The target was a putative Se/S carrier protein-like domain-containing protein from Syntrophomonadaceae.

Target sequence: MDKSLFRTNDYCLFTFGSTSHALKAEAHLKRIGANFITIPTLREISASCGLSIKMYCDNREAYYCSIKENNILVDGVYHVTKRGNKLELQKIEGK

Starting antibody Fv, numbered sequentially along each chain: VH: EVQLVESGGGLVQPGRSLRLSCAASGFTFDDYTMHWVRQAPGKGLEWVSGILYDGSQKGYADSVKGRFTISRDNAKNSLYLQMNSLRAEDTALYYCAKDGWTYFDDTWGFDVWGQGTMVTVSS VL: DIQMTQSPSSVSASVGDRVTITCRATQGIRAFLAWYQQKPGKAPKLLIYAADFLQSGVPSRFSGSGSGTDFTLTISSLQPEDFATYYCQQFSVITSTFGGGTKVEIK

The predicted pose of the binder on its target:
């Protein structure tokens, strides 16, 4: 895992509708050696599950497809940019 | 100054209940996940319970599940631990601890601790 | 639950020694591992987070390493103020487990 991911100011998130799907996604991404971390869901995101997966945005399509192929439901995909103490969130409308 | 102050400890008999409080100041309390950690006299640290920044999810050590309930009141900057059916092995100094992570603070660890409040469970 | 086994339980050392403390998880953990120092009568102090990031204000003689199941805290040259008990901790978002601790004592 690349440690720079802990402190990046530009990243992508998967959110989940349930803890079960979030945990399945985590286990799957760990199994395939993905570069990700699990974080608390940002307060600015309205989601049912308090767990989200943080990754570099360049990886989001590959990870999304891999998760979907394993019958794991992603509730939302977000691009996050951190500017000082402010976050800019953009929901990505890709399916 | 960032500060956590625990209170509510004391001497209680087995089977009784006690409620601990932790008053937070000097930071935006509802940005952070909060935890209780205990330390029996002469022993190591034992994580007891945690609660997400908005209170939406809670975790418990197996040793306290079903007996302890964590809660928070973000309007009062306060964290609580309701301890029911107390046992002698619950005797410990109970710390309130702040998880350092939020969206603008990447400190993945308990970066602020209180002084602890002592709970003694004995006949 | 993930169990954390910390070794040794104690070590006798002299000022200037290199001290190595290990922590083993029963299951692979990502880099969500922290190290703490605790002196008698005091609350724990965070030293290292995410296995190898040094907390602000912690001397550079402290370092962390490891991934998966095996993690190490190293004190490169022990100082008089470093005699204390050290704990590892793994955690996820709202759950956590501490190791049993390692007491570093004057030889």
């Amino acid at each position: 895992m690349d440690k720079s991911l802990f402190r990046t100011n530009d990243y992508c998130l998967f959110t989940f509708g349930s803890t079960s799907h979030a945990l399945k996604a985590e286990a799957h991404l760990k199994r395939i050696g993905a570069n990700f971390i699990t974080i608390p869901t940002l307060r600015e995101i309205s989601a049912s599950c308090g767990l989200s997966i943080k990754m570099y945005c360049d990886n989001r399509e590959a990870y999304y497809c891999s998760i979907k192929e394993n019958n794991i439901l992603v509730d939302g995909v977000y691009h996050v940019t951190k500017r000082g103490n402010k976050l800019e969130l953009q929901k990505i409308e890709g399916k | 100054e960032v500060q956590l102050v625990e209170s509510g400890g004391g001497l209680v008999q087995p089977g009784r209940s006690l409620r601990l409080s932790c008053a937070a100041s000097g930071f935006t309390f509802d940005d952070y996940t909060m935890h209780w950690v205990r330390q029996a006299p002469g022993k190591g640290l034992e994580w007891v319970s945690g609660i997400l920044y908005d209170g939406s999810q809670k975790g418990y050590a197996d040793s306290v599940k079903g007996r302890f309930t964590i809660s928070r009141d973000n309007a009062k900057n306060s964290l609580y631990l309701q301890m029911n059916s107390l046992r002698a092995e619950d005797t410990a100094l109970y710390y309130c601890a702040k998880d350092g992570w939020t969206y603008f603070d990447d400190t993945w660890g308990f970066d602020v601790w209180g002084q602890g409040t002592m709970v003694t469970v004995s006949s | 639950d993930i169990q954390m086994t910390q070794s040794p339980s104690s070590v006798s050392a002299s000022v200037g020694d290199r001290v190595t403390i290990t922590c083993r998880a029963t299951q692979g953990i990502r880099a969500f591992l922290a190290w703490y120092q605790q002196k008698p009568g005091k609350a724990p102090k965070l030293l290292i987070y995410a296995a190898d990031f040094l907390q602000s204000g912690v001397p550079s003689r402290f370092s962390g390493s490891g991934s998966g199941t095996d993690f190490t805290l190293t004190i490169s040259s022990l100082q008089p103020e470093d005699f204390a008990t050290y704990y590892c901790q793994q955690f996820s978002v709202i759950t956590s487990t501490f190791g049993g601790g390692t007491k570093v004592e004057i030889k």

All structures and binding effects described here came from computational prediction, not from laboratory measurement.

## Mutant 1

For heavy Y103D and F104Y with light R30L and V93K, the predicted call was that binding went down. No reliable pose emerged, so the new contacts were unknown. Originally, heavy Y103 and F104 had met target L87, K82 and N85, light R30 had reached target M1, A34 and F36, and light V93 had covered target T38, I39, P40 and L51. Putting charges on hydrophobic surfaces may have been costly. The starting design remained the template.

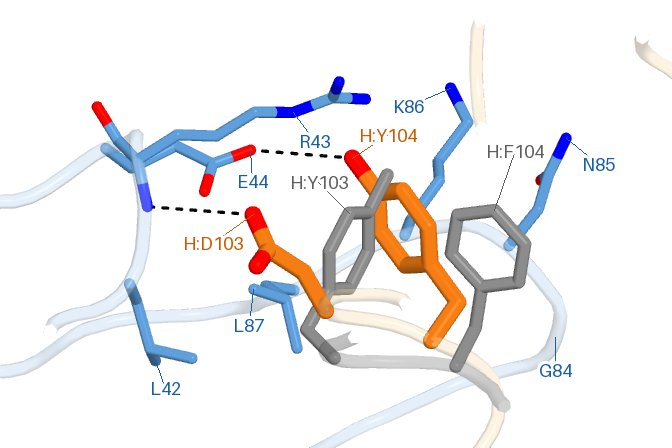
Heavy Y103D and F104Y near target L42 to E44 and G84 to L87, with old side chains gray, new ones orange and target residues blue. The close-ups each come from a single predicted structure, whose polar contacts are dashed; a bond that most other predictions lack is treated as absent in the text.

## Mutant 2

Heavy Y53F, Q57Y and Y103R with light F32L, compared with the template, were predicted to enhance affinity. In CDR-H2, heavy Y57 lay against target T19, L23 and L51, where glutamine had made only glancing contacts. In CDR-H3, heavy R103 formed a salt bridge with target E44, despite the like charge of target R43 nearby. Heavy F53 lost a hydrogen bond to the target T41 backbone, and light L32 traded target I37 for M1. No substitution could be credited alone, and all four entered the template.

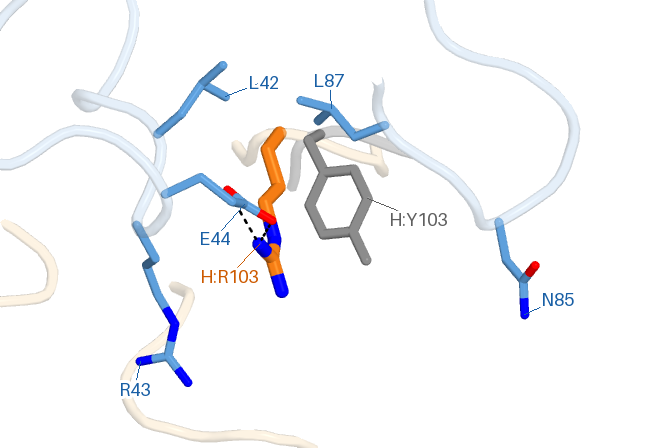
Heavy Y103R beside target L42, R43, E44 and L87.

## Mutant 3

Heavy Y57L made predicted binding no different. Leucine kept target L23 but lost T19 and L51, and heavy R103 lost its salt bridge to target E44. Neither the ring's reach nor that bridge appeared essential here. The template kept tyrosine.

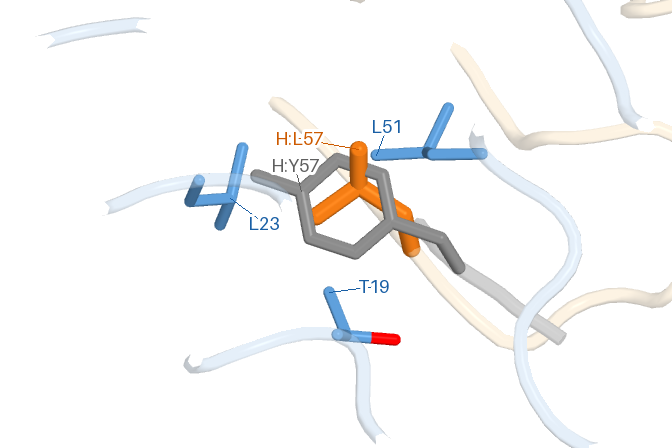
Heavy Y57L with target T19, L23 and L51.

## Mutant 4

With heavy D31P, F53Q and Y57W in place, modelled binding was about the same as for the template. Heavy P31 gave up a salt bridge to target R43, heavy Q53 only grazed target P40 and T41, and heavy W57 retained target T19 and L51. Added contacts from heavy R103 and F104 around target E44, K86 and L87 may have offset the losses. Nothing was carried forward.

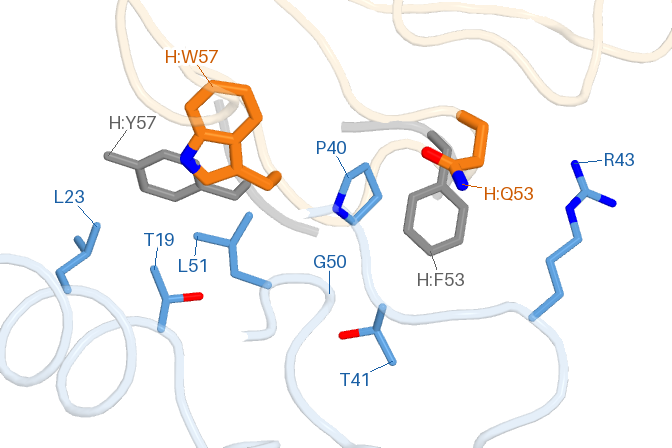
Heavy Y57W and F53Q near target T19, L23, P40, T41 and L51.

## Mutant 5

With the template as the baseline, heavy W101V left predicted affinity unchanged. Tryptophan had covered target T38, I39 and P40 and hydrogen bonded to the T38 backbone, whereas valine just brushed P40. Light V93 picked up contact with target P40, but the contacts did not fully explain why so large a loss was tolerated. Tryptophan stayed.

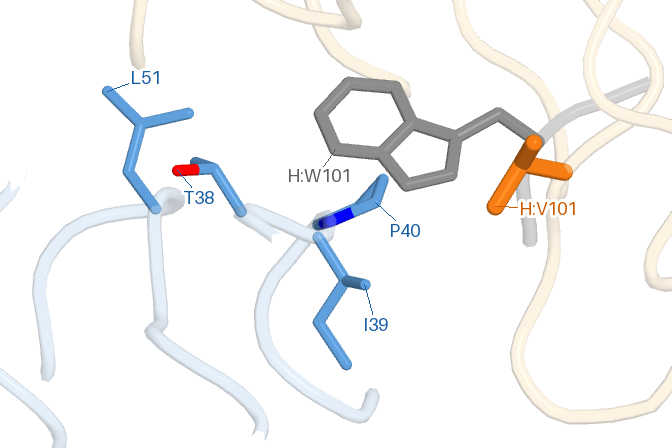
Heavy W101V beside target T38, I39 and P40.

## Mutant 6

Once heavy F53Y was made, the predicted interaction was greatly strengthened. This restored the starting residue. Phenylalanine had rested against target P40 and G50, while tyrosine kept P40, added R43 and hydrogen bonded to the backbones of T41 and R43. The two side chains differ only by a hydroxyl, so anchoring that group on the target loop was the likely cause. The result also suggested that mutant 2 had improved despite Y53F. This became the template.

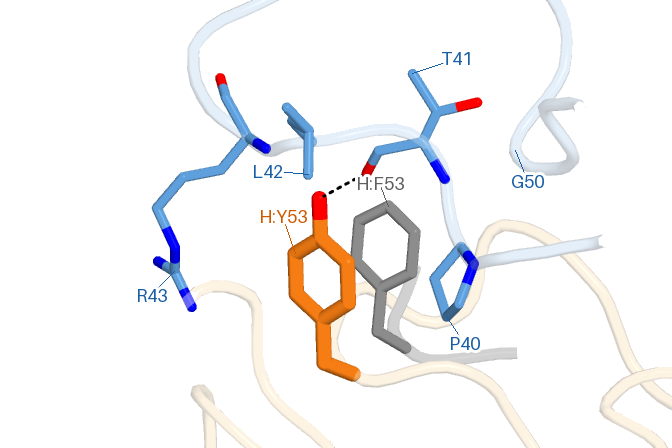
Heavy F53Y at target P40, T41, R43 and G50.

## Mutant 7

For heavy D30W and F104N with light F53E, the computed call was that binding fell sharply. The pose shifted, and heavy Y53 lost its hydrogen bonds to the target backbone. Heavy W30 made no lasting contact, and heavy N104 left target K82, N85, K86 and L87 for R43 and E44. Light E53 formed salt bridges with target K3 and R7, but these apparently could not make up for the rest. The template stood.

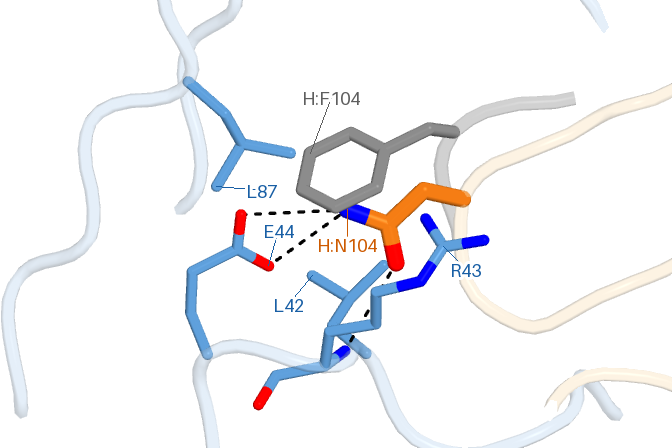
Heavy F104N near target R43, E44 and L87, with the old binder laid onto the new pose.

## Mutant 8

Heavy D31E, S56F and Y57F, compared with the template, were predicted to reduce affinity. Heavy E31 kept its charge but lost the salt bridge to target R43, perhaps because the longer side chain placed it poorly. Heavy F56 found no stable partner, while heavy F57 met target T19 and L51 as tyrosine had. Since D31P had lost the same bridge in a neutral mutant, the cause remained uncertain. None was kept.

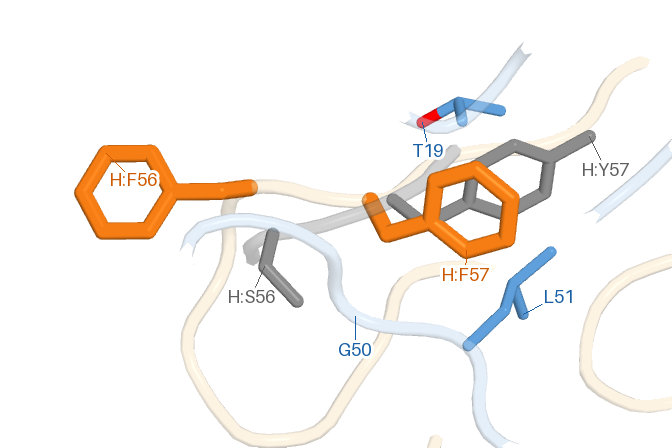
Heavy Y57F and S56F near target T19, G50 and L51.

## Mutant 9

Light L32F made no difference to modelled binding. The restored CDR-L1 phenylalanine touched target I37 as well as F6, while leucine touched only F6. Either hydrophobic side chain seemed sufficient, so F32L probably had not driven the gain in mutant 2. Leucine stayed.

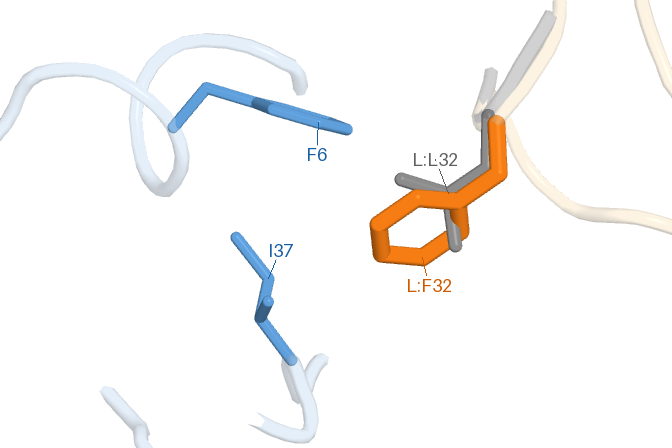
Light L32F with target F6 and I37.

## Mutant 10

With light F53I in place, predicted binding was much weaker than for the template. This CDR-L2 phenylalanine had lain against target K3 and R7, and isoleucine held no persistent contact. A flat aromatic face suits long, positively charged side chains, which a shorter, branched group probably could not match. Across the interface, heavy Y53 also lost its hydrogen bond to the target R43 backbone. Phenylalanine was retained.

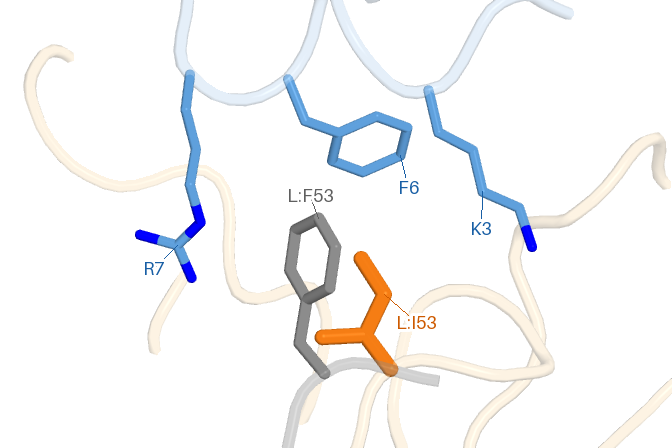
Light F53I beside target K3, F6 and R7.

## Mutant 11

With the template as the baseline, heavy D30L, Y53F, Y57F and R103S lowered predicted affinity. Heavy L30 kept its main-chain hydrogen bond to target R43, and heavy F57 kept the tyrosine's contacts. Heavy S103 exchanged arginine's contacts with target L42, R43, E44 and L87 for a main-chain hydrogen bond to target K82. Heavy F53 again lacked the hydroxyl's bonds, which, given mutant 6, could have been enough to explain the drop. The template was unchanged.

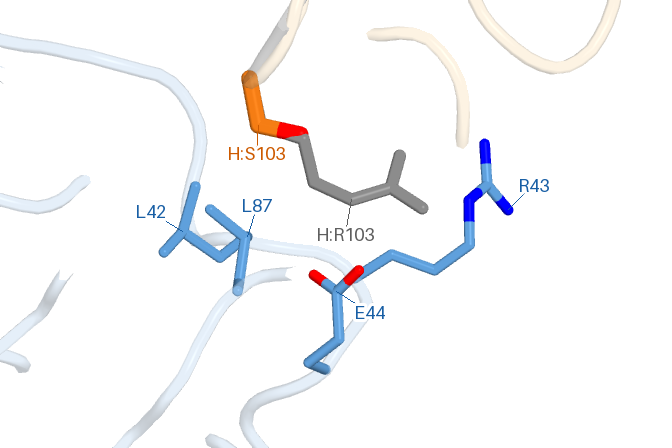
Heavy R103S with target L42, R43, E44 and L87.

## Mutant 12

Once heavy S56N, W101I and D106W were made, the modelled interaction was severely undermined. Heavy N56 had no regular partner, and heavy I101 kept target P40 but lost I39. Heavy W106 spread over target F6, I37, I39 and K54, at the cost of aspartate's salt bridge to target K82. Because valine had been tolerated at heavy 101, replacing the acid with a bulky ring was a plausible culprit, though it was not isolated. All three were dropped.

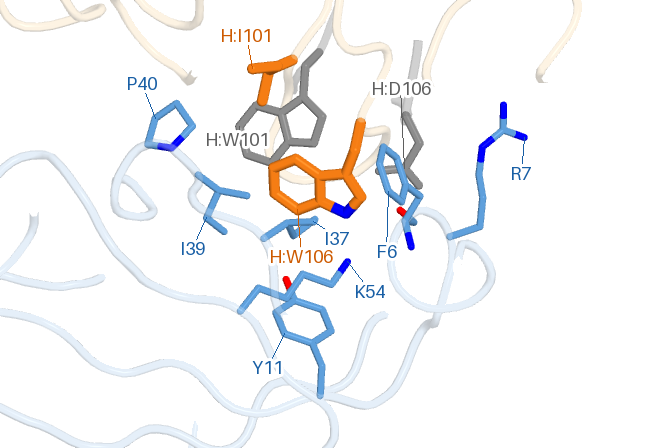
Heavy D106W and W101I near target F6, R7, I37, I39, P40 and K54.

## Mutant 13

For heavy S56M with light A31D and Q90Y, the predicted call was that binding went up. Heavy M56 reached target S48 and C49, where serine had only skimmed G50. Light D31 kept alanine's contacts with target K3 and F6 and added a salt bridge to K3, a sensible pairing on this basic helix. Light Y90 only grazed target E26 and K30, though light I94 and heavy W108 gained contacts elsewhere. The credit could not be divided, and all three joined the template.

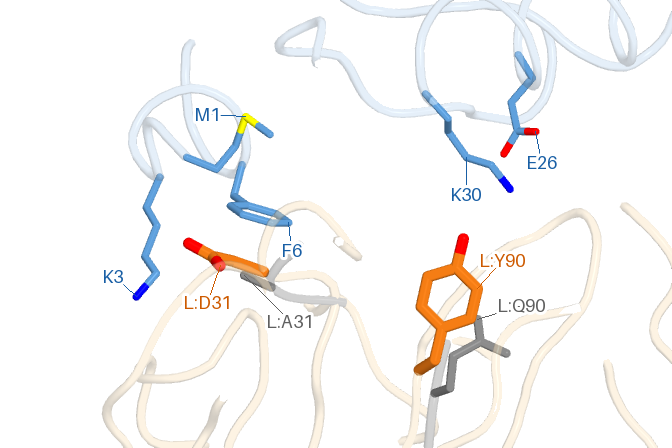
Light A31D and Q90Y with target K3, F6, E26 and K30.

## Mutant 14

Heavy D30E, compared with the template, was predicted to preserve affinity. Both residues hydrogen bonded to target R43 through their own main chain, which likely explained why side-chain length mattered little. Aspartate stayed.

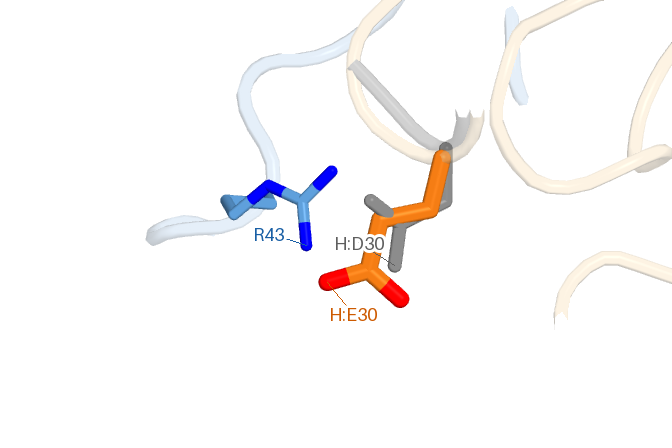
Heavy D30E beside target R43.

## Mutant 15

Heavy Y53R and R103T with light Y90R made computed binding far weaker. Heavy R53 still bonded to the target T41 backbone, but lost P40 and the R43 backbone bond. It also brought positive charge close to target R43, as light R90 did to target K30. Heavy T103 lost the salt bridge to target E44, and heavy M56 left target S48 and C49. Repulsion and the missing tyrosine probably both contributed. The template held.

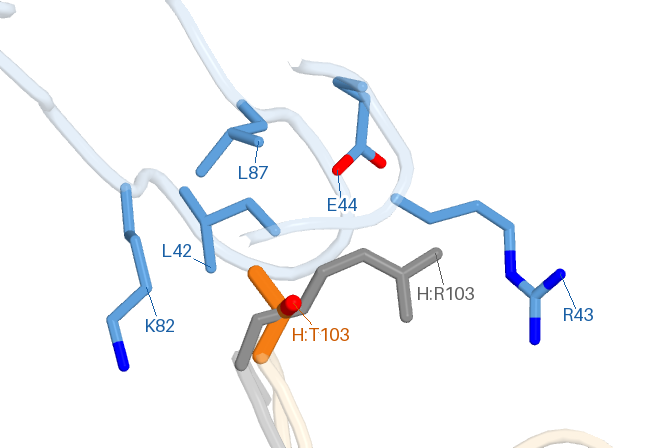
Heavy R103T with target L42, E44, K82 and L87.

## Mutant 16

With heavy F104L and D106L and light R30Y in place, predicted binding was far weaker than for the template. Heavy L104 kept most of phenylalanine's partners, but heavy L106 lost the salt bridge to target K82. Light Y30 still touched target M1 and F36, yet lost arginine's salt bridge to target E26 and its hydrogen bond to the F36 backbone. Hydrophobic contact seemed a poor replacement for these polar links, and none of the substitutions was kept.

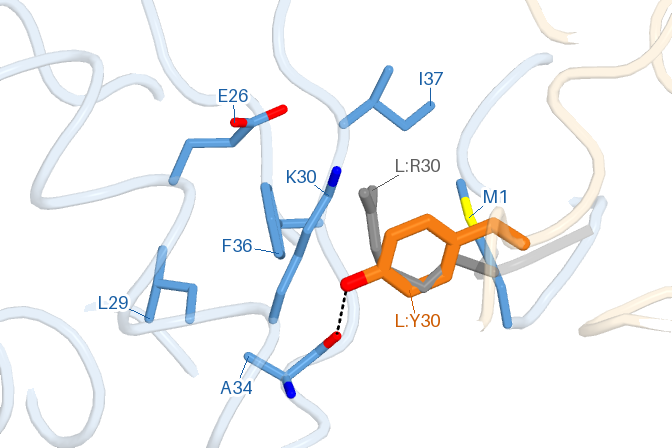
Light R30Y near target M1, E26, K30 and F36.

## The best design and what the target favored

Mutant 13 was the best overall, with a confidently modelled interface and much stronger predicted binding than the start. It carried heavy S56M, Q57Y and Y103R and light A31D, F32L and Q90Y.

Final sequence: VH: EVQLVESGGGLVQPGRSLRLSCAASGFTFDDYTMHWVRQAPGKGLEWVSGILYDGMYKGYADSVKGRFTISRDNAKNSLYLQMNSLRAEDTALYYCAKDGWTRFDDTWGFDVWGQGTMVTVSS VL: DIQMTQSPSSVSASVGDRVTITCRATQGIRDLLAWYQQKPGKAPKLLIYAADFLQSGVPSRFSGSGSGTDFTLTISSLQPEDFATYYCQYFSVITSTFGGGTKVEIK

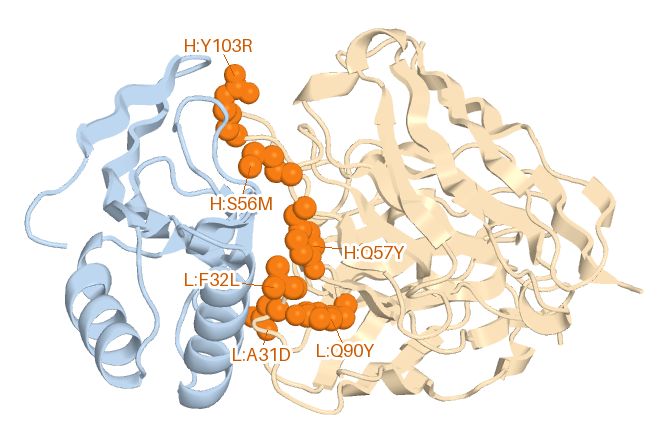
The whole final complex, with the target pale blue, the binder pale orange and side chains that differ from the start as orange spheres.

The predictions most clearly favored two aromatic residues, each tested alone: tyrosine at heavy 53, hydrogen bonding to the backbone of target T41 and R43, and phenylalanine at light 53, against the helix bearing target K3, F6 and R7.

On evidence from combined substitutions only, they also favored aspartate at heavy 106 for target K82, aspartate at light 31 for target K3, arginine at light 30 for target E26, and arginine at heavy 103 near target E44. The same caution applied to phenylalanine at heavy 104 for target K82 and N85 to L87, methionine at heavy 56 for target S48 and C49, and a hydrophobic side chain at heavy 57 for the T19, L23 and L51 patch. Heavy 30, heavy 101 and light 32 tolerated the single substitutions tried.

The predictions argued against removing the heavy 53 hydroxyl or the light 53 ring. More tentatively, they disfavored replacing heavy D106 or light R30 with hydrophobic bulk, and placing arginine at heavy 53 or light 90, where it faced a like charge.